Q: How does a small helical binder grip a site of strands and loops, where greasy side chains lie among charges and exposed backbone? The target is the UPF0301 protein Bcenmc03_0835 from Burkholderia orbicola, and the binder is a 63-residue minibinder.

Target: MSKPSDRINLTNQFLIAMPNMADPTFSGTVVYLCDHSERGALGLVINRPTDIDLESLFNRIDLKLDIEPLLHIPVYFGGPVQTERGFVLHEPVEGASYNSSMSVDGGLEMTTSKDVLEAVATGTGPKRFLLTLGHAGWGAGQLEEEIARNGWLTVAADPRIVFDTPAEERFEAALGLLGVSSSMLSGEAGHA

Starting binder: RRYARFVRRLRAAEGDEDAFREALEEALEQLRRDGVSDGMVNFIAKLAKGEREVVYSILEELQ

Predicted complex (target, then binder):
């Protein structure tokens, strides 16, 4: 009999916060897991836009962004760790290599060096991306315990939800991958 | 905190690149022995070249 924790790798999955998620930082969130191992995990909240848009962020870091469709794309709250740093979840760009980048199993990349934003500004960067400030982190066994206590549902990530779905719809869309809706999580069958 | 001694050693070695490199290699070897993914270990190695505060934050989270 294999132990689930020895075999479970949730890299490239969504975590969907269950109603009993007590931590207000994560209540109502969908998290994309960039990495998961026995020693912990790293992820990005993908459904909490901030008041900062891409134009404002680029101005703060001395990059000129004048590609009109990108100007008002929101910057997201990615989690409570390193909230002054940007983390860019994106599709790989053929032939491109960014300085501080992680290849996420399943075909996405996460880059935290400025060079990816410079590439976006010149039209040579990833065409589909999501920029967060901060990230989420879990220590050894922590995520597994939260899942065992019914704090999260998990499902293989769908890039269309990350890049093509409005932020306010991402929670229901992620649940939809499992064939459920948010009303099913509350256990309100026969009770309103 | 499982990796706290590595963080302390890396911070103490800032400004001495040979000492930092030695401390980093020891930390990376321990991460591999402990089952940290190759993707995360390689990412930490890249970050250590210029984004060292992110390295420390990650090591503190991995417990």
């Amino acid at each position: 009999m294999s132990k689930p924790s020895d075999r479970i790798n949730l890299t490239n999955q969504f975590l969907i916060a269950m109603p009993n998620m007590a931590d207000p930082t994560f209540s109502g969130t969908v998290v994309y897991l960039c990495d998961h191992s026995e020693r912990g995990a790293l992820g990005l909240v993908i459904n909490r836009p901030t008041d900062i848009d891409l134009e404002s962020l680029f101005n703060r870091i001395d990059l000129k962004l004048d590609i009109e469709p990108l100007l008002h794309i929101p910057v997201y709250f990615g989690g409570p760790v390193q909230t002054e740093r940007g983390f860019v979840l994106h599709e790989p760009v053929e032939g491109a290599s960014y300085n501080s980048s992680m290849s996420v199993d399943g075909g996405l990349e996460m880059t935290t060096s400025k060079d990816v934003l410079e590439a976006v500004a010149t039209g040579t960067g990833p065409k589909r991306f999501l920029l967060t400030l901060g990230h989420a982190g879990w220590g050894a066994g922590q995520l597994e315990e939260e899942i065992a206590r019914n704090g999260w549902l998990t499902v293989a990530a769908d890039p269309r939800i990350v890049f093509d779905t409005p932020a306010e719809e991402r929670f229901e869309a992620a649940l939809g991958l499992l064939g459920v809706s948010s009303s099913m999580l509350s256990g309100e069958a026969g009770h309103a | 905190r499982r990796y706290a001694r590595f963080v302390r050693r890396l911070r103490a070695a800032e400004g001495d690149e040979d000492a930092f490199r030695e401390a980093l290699e020891e930390a990376l070897e321990q991460l591999r022995r402990d089952g940290v993914s190759d993707g995360m270990v390689n990412f930490i190695a890249k970050l250590a070249k210029g984004e060292r505060e992110v390295v420390y934050s990650i090591l503190e989270e991995l417990q």

A: It has to cover nonpolar surface while offering partners to the polar groups it takes away from water. Every structure and change in binding discussed here is a computed prediction, unconfirmed by measurement.

Q: In the first trial, does Q30A+L62D improve the binder's affinity for the target?

A: No, predicted affinity is steady. Position 30, in helix 2, makes no lasting target contact with either side chain. In helix 4, L62 only grazes target R39, G40 and A140, so aspartate probably has little to lose. The starting design stays.

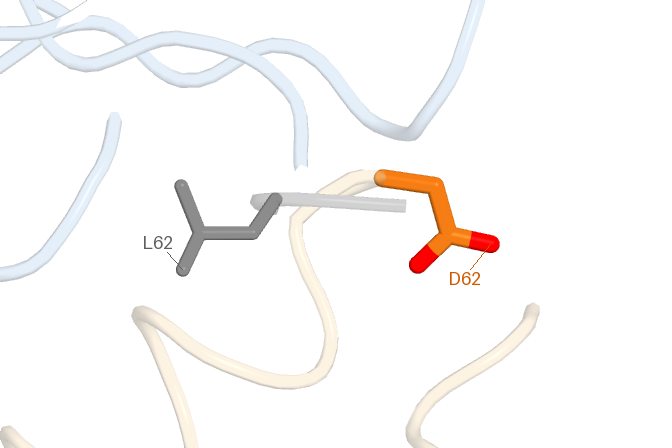
L62D, with the old binder laid onto the new pose and no target residue near enough to draw; close-ups show old side chains in gray, new ones in orange and target residues in blue. Each close-up shows one of several predicted models, with close polar atoms joined by dashes; the discussion ignores those that don't recur across predictions.

Q: After E53D+S57A, does binding go down?

A: No, it is predicted to go up instead. In helix 4, E53 hardly reaches target Q82, whereas D53 makes a backbone hydrogen bond to it and a salt bridge with target R85, which binder E51 gives up. These may outweigh the nearby negative charge of target E84. A57 rests against target Q82 as serine does. Neither mutation is tested alone, and both carry forward.

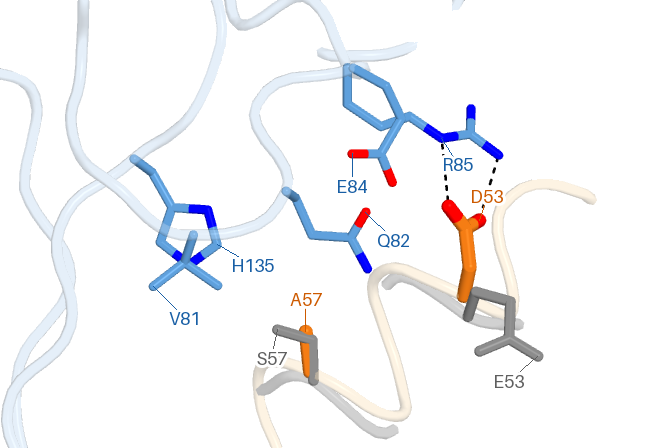
E53D+S57A, with target Q82, E84 and R85.

Q: Classify the effect of R1S on affinity: enhancing, neutral or detrimental?

A: Neutral, in the prediction. The binder's first residue has no stable contact with the target as arginine or serine, which probably explains the indifference. R1S is not kept.

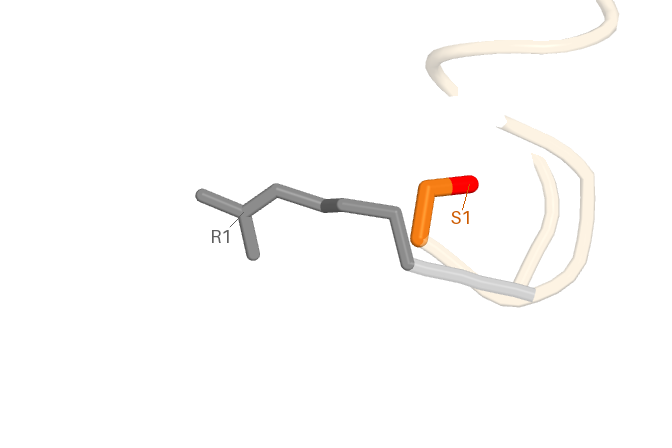
R1S, with no target residue near enough to draw.

Q: In which direction does E51S+L62F push binding?

A: Steeply downward, as modelled. Loop residue E51 lies against target R85 and S113 and hydrogen-bonds to S100, while the shorter serine only hydrogen-bonds to R85. F62 keeps leucine's contacts with target R39 and G40 and adds a backbone hydrogen bond, but binder M40 loses target M102. Lost reach at 51 or extra bulk at 62 could be responsible, and both mutations are dropped.

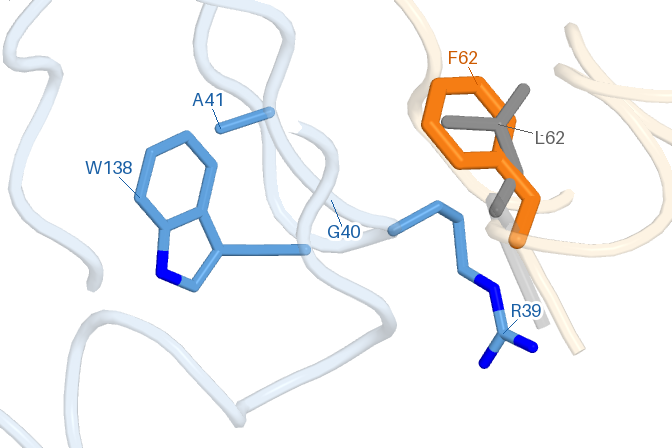
L62F, with target R39, G40, A41 and W138.

Q: Does E61M improve affinity?

A: No, computed affinity holds steady. In helix 4, E61 touches target V81 and hydrogen-bonds to H135. Methionine instead lies against target A41, L42 and G137, and its backbone bonds to that of G139. This looks like an even trade, and E61 stays.

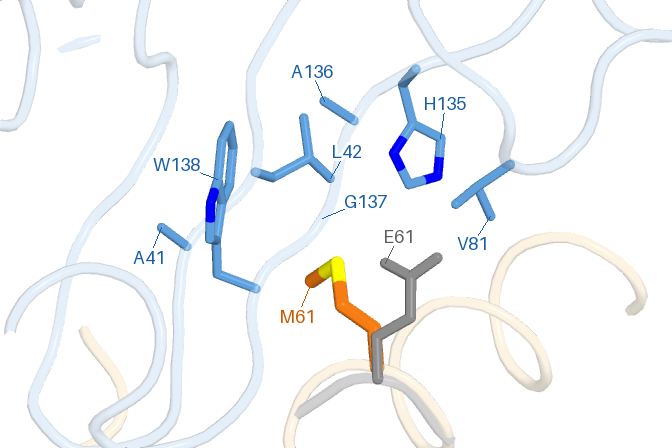
E61M, with target A41, L42, V81, H135 and G137.

Q: After E61R, does binding go down?

A: Yes, predicted binding falls a long way. Arginine gives up target V81 and H135 to sit against G137 and hydrogen-bond to its backbone. A long, positive side chain may suit this spot poorly, and it is not kept.

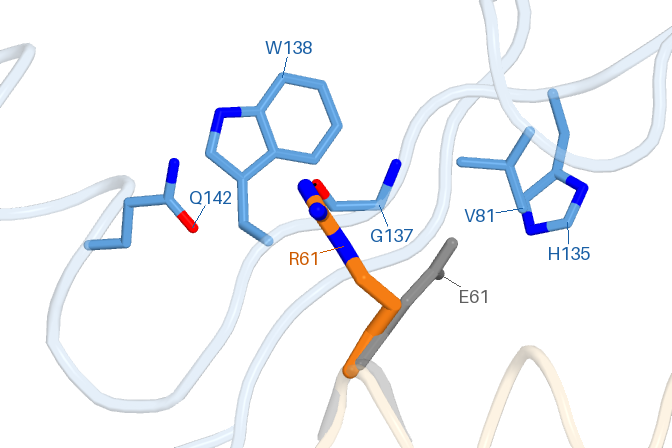
E61R, with target V81, H135 and G137.

Q: Is D18E+A23I+E61Y enhancing, neutral or detrimental?

A: Enhancing, by prediction. Y61 retains glutamate's contact with target V81 and hydrogen bond to H135, adds packing against H135, G137 and W138, and bonds backbone to backbone with G139. Tyrosine offers both a broad ring and a polar tip. Positions 18 and 23, in helix 2, make no lasting target contact before or after, so Y61 is the likeliest contributor, though it is not isolated. All three join the best design so far.

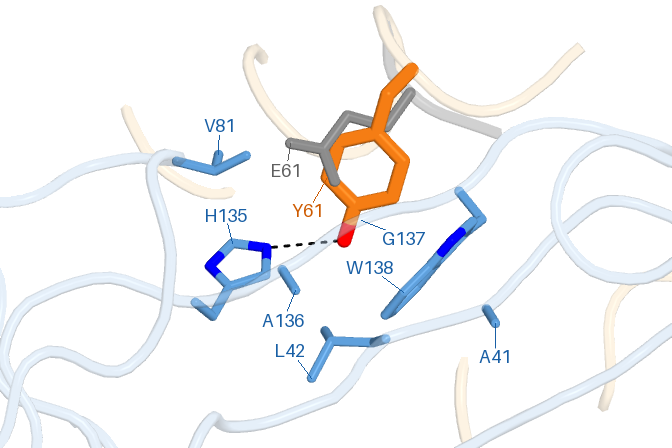
E61Y, with target V81, H135, G137 and W138.

Q: Which way does G35N push binding?

A: Nowhere; predicted binding stays put. This loop glycine skims target S37 and R39, while asparagine touches and hydrogen-bonds to target E38. The new bond may only repay the cost of displacing water. G35 stays.

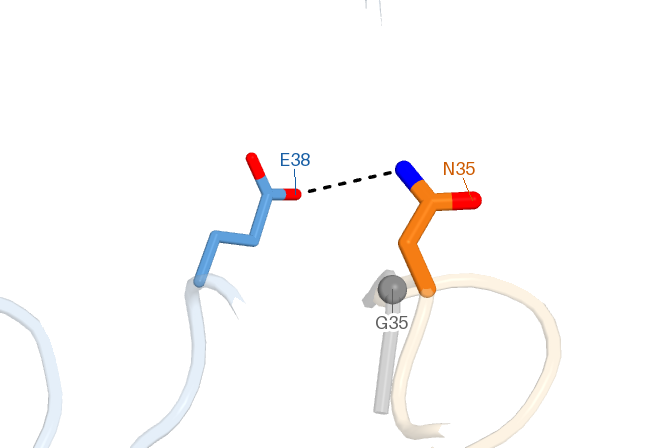
G35N, with target E38.

Q: Does A57D+Y61R improve affinity?

A: No, modelled affinity drops. D57 hydrogen-bonds to target Q82, where alanine simply packs. R61 keeps a hydrogen bond to target H135 and contact with G137 and W138, but loses V81 and the G139 backbone bond. Those losses may explain the drop, although D57 could share the blame. Neither is kept.

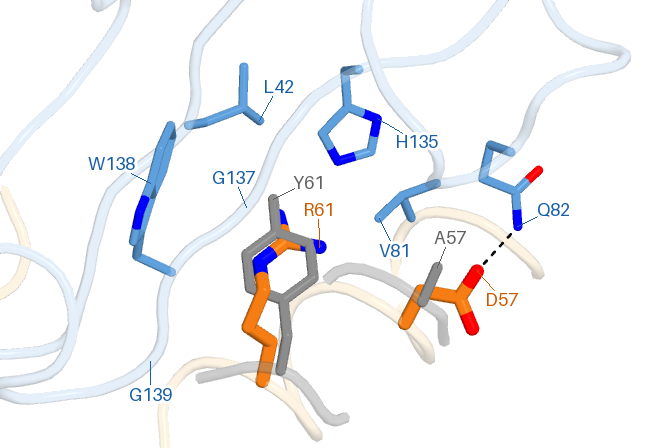
A57D+Y61R, with target V81, Q82, H135, W138 and G139.

Q: After Y61R+Q63R, does binding go down?

A: Yes, it is predicted to go down sharply. R61 hydrogen-bonds to target Q142 and the G137 backbone, but loses tyrosine's contacts with V81, H135 and G139. At the binder's tail, Q63 has a backbone hydrogen bond to target R39, which the like-charged R63 scarcely touches. Both mutations may hurt, and neither carries forward.

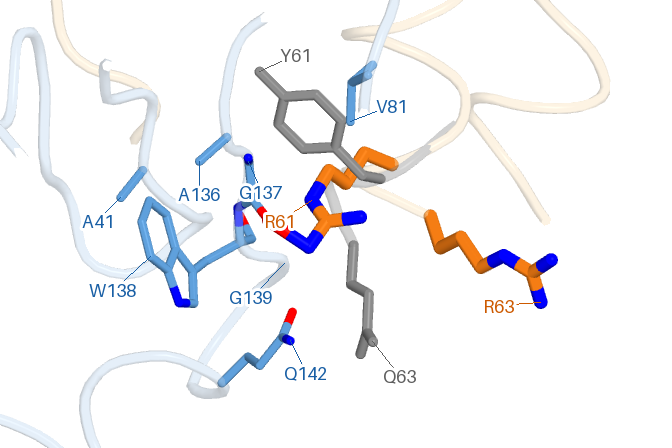
Y61R+Q63R, with target V81, G137, W138, G139 and Q142.

Q: How would you classify S37K: enhancing, neutral or detrimental?

A: Detrimental to predicted affinity. The binder's loop serine hydrogen-bonds to target D35. Lysine loses that bond, rests on target S37 and brings its positive charge near target R7. A short, neutral hydrogen-bonding group seems better suited here, and serine stays.

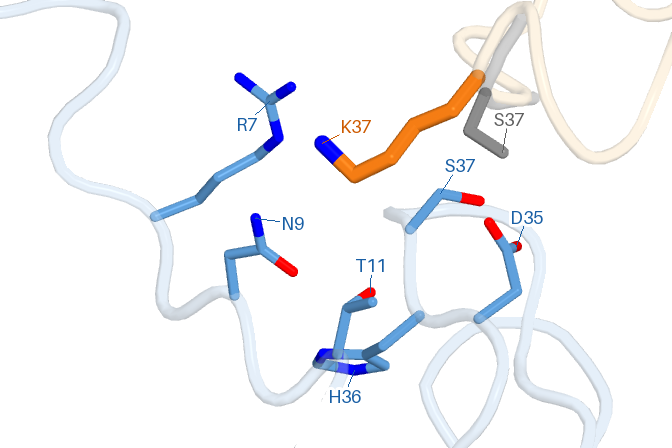
S37K, with target R7, D35 and S37.

Q: In which direction does V36G+G39S+Y61D push binding?

A: Neither way; computed binding is about the same. Loop residue 36 loses most of its contact with target R39. In helix 3, G39 grazes target M102, and serine only brushes D35, M102 and S103. D61 sheds much of the ring's packing but keeps the hydrogen bonds to target H135 and G139. Those bonds may cushion the losses, as may new contacts from binder L31, G35 and L47 to target R39, S37 and S100, respectively. The best design so far is unchanged.

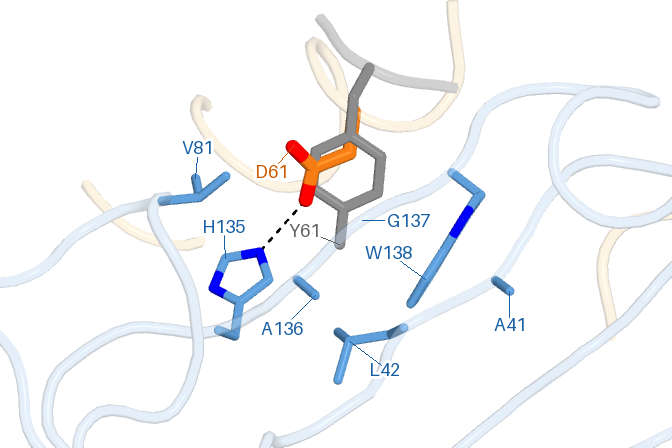
Y61D, with target V81, H135, G137 and W138.

Q: Does V36D+F43T+Q63Y improve affinity?

A: No, predicted affinity drops greatly, and the binder cannot be placed reliably, so its new contacts are unknown. Beforehand, V36 and Q63 engage target R39, and F43 in helix 3 nestles among target S100, S101, M102, M110 and T112. Replacing that ring with a small polar group is a plausible cause, but this trial cannot separate the three. All are dropped.

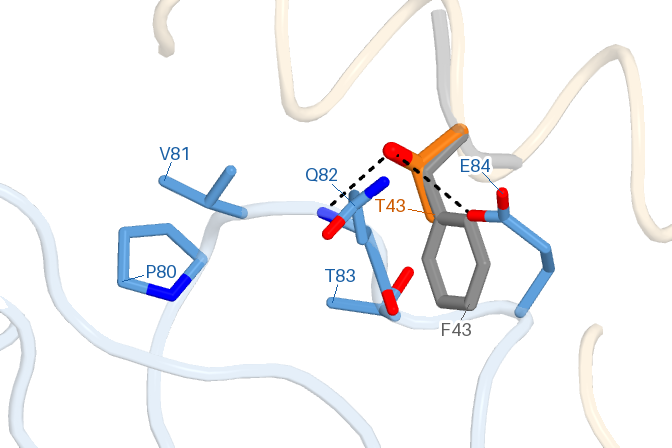
F43T, with the old binder laid onto the new pose and target P80, V81, Q82, T83 and E84 drawn.

Q: After Y61S, does binding go down?

A: Yes, modelled binding goes down. Serine keeps the backbone bond with target G139 but loses the H135 hydrogen bond and the packing against V81, H135, G137 and W138. The backbone bond alone appears insufficient, and Y61 stays.

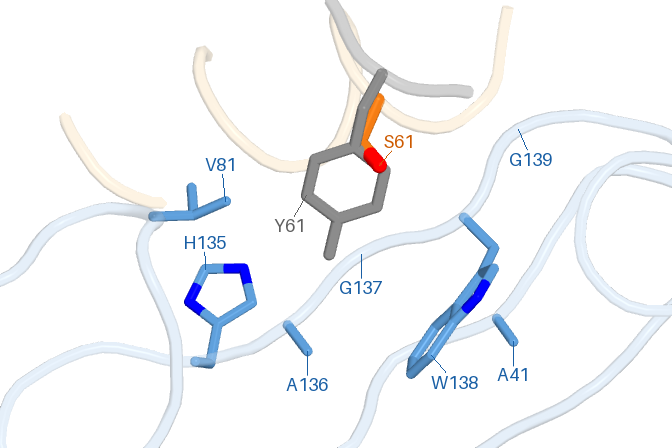
Y61S, with target V81, H135, W138 and G139.

Q: Classify G39N: enhancing, neutral or detrimental?

A: Enhancing, as computed. Where glycine in helix 3 hardly meets target M102, asparagine hydrogen-bonds to the backbone of target S103. Binder F43 also gains contact with target L42. The amide seems to reach a strand backbone that glycine cannot and that the earlier serine only brushes. G39N carries forward.

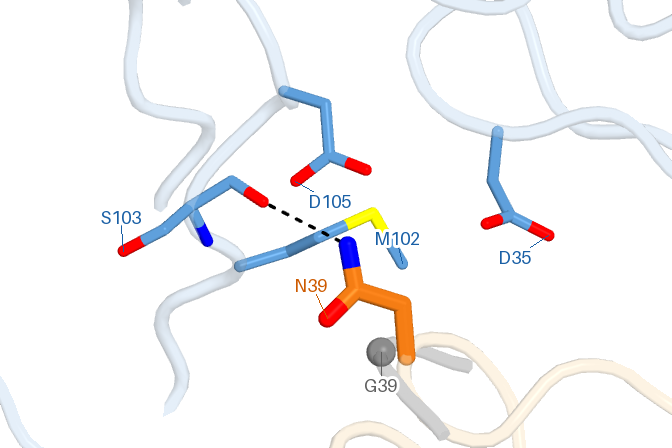
G39N, with target D35, M102, S103 and D105.

Q: Which way does K46D+G50E+E51F push binding?

A: Far downward, in the prediction. K46 in helix 3 hydrogen-bonds to the backbone of target S101, which aspartate scarcely reaches. In the following loop, G50 grazes target R85, while E50 finds no stable partner. F51 lies against target R85, S100, T112 and S113 but lacks glutamate's hydrogen bond to S100. Added packing may not repay the lost polar bonds, though no mutation is isolated. None is kept.

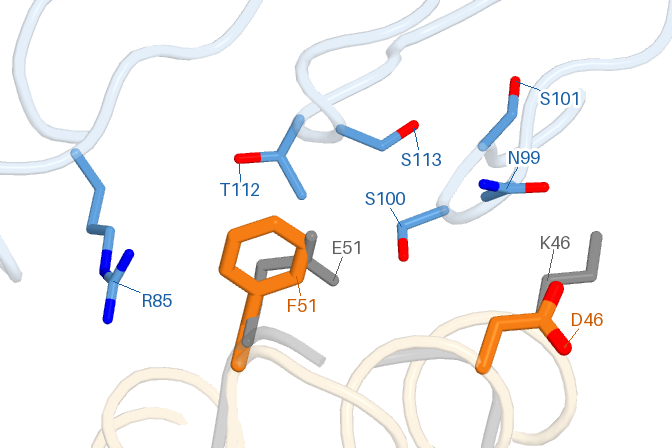
K46D+E51F, with target R85, S100, S101, T112 and S113.

Q: Which design is best overall?

A: The one carrying D18E+A23I+G39N+E53D+S57A+E61Y. It is predicted to bind far better than the start, and its interface is modelled with confidence.

Final binder: RRYARFVRRLRAAEGDEEAFREILEEALEQLRRDGVSDNMVNFIAKLAKGERDVVYAILEYLQ

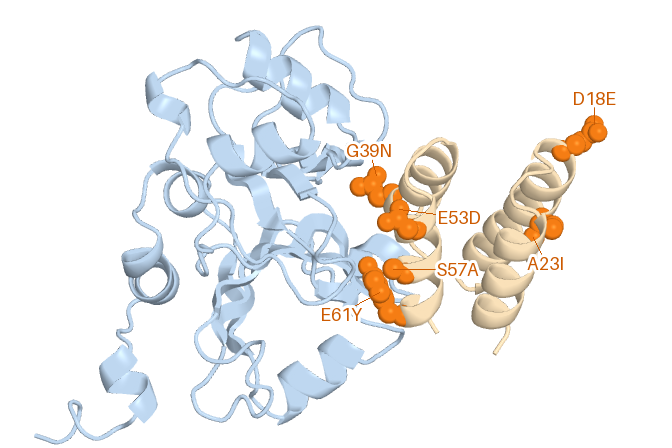
The whole final complex, with the target in pale blue, the binder in pale orange and side chains that differ from the start as orange spheres.

Q: What does this target want from a binder?

A: The predictions favor aromatic packing surrounded by well-placed hydrogen bonds. In helix 3, M40 and F43 cover target L42, with the ring extending to M102 and M110, while N39 and K46 bond to the backbone of target S103 and S101. Just before that helix, a small polar residue at binder position 37 suits target D35, and binder Y3, D34 and V36 gather around target R39.

Further along, the favored design has E51 reaching target S100, D53 pairing with target R85, and compact V54 and A57 against target F87 and Q82, respectively. At binder position 61, the predictions favor tyrosine, which both packs and hydrogen-bonds to target H135, although aspartate holds level alongside other mutations.

They disfavor arginine or serine at binder position 61 and lysine at 37. Replacing binder F43, K46 or E51 also looks risky, though that evidence comes only from combined mutations.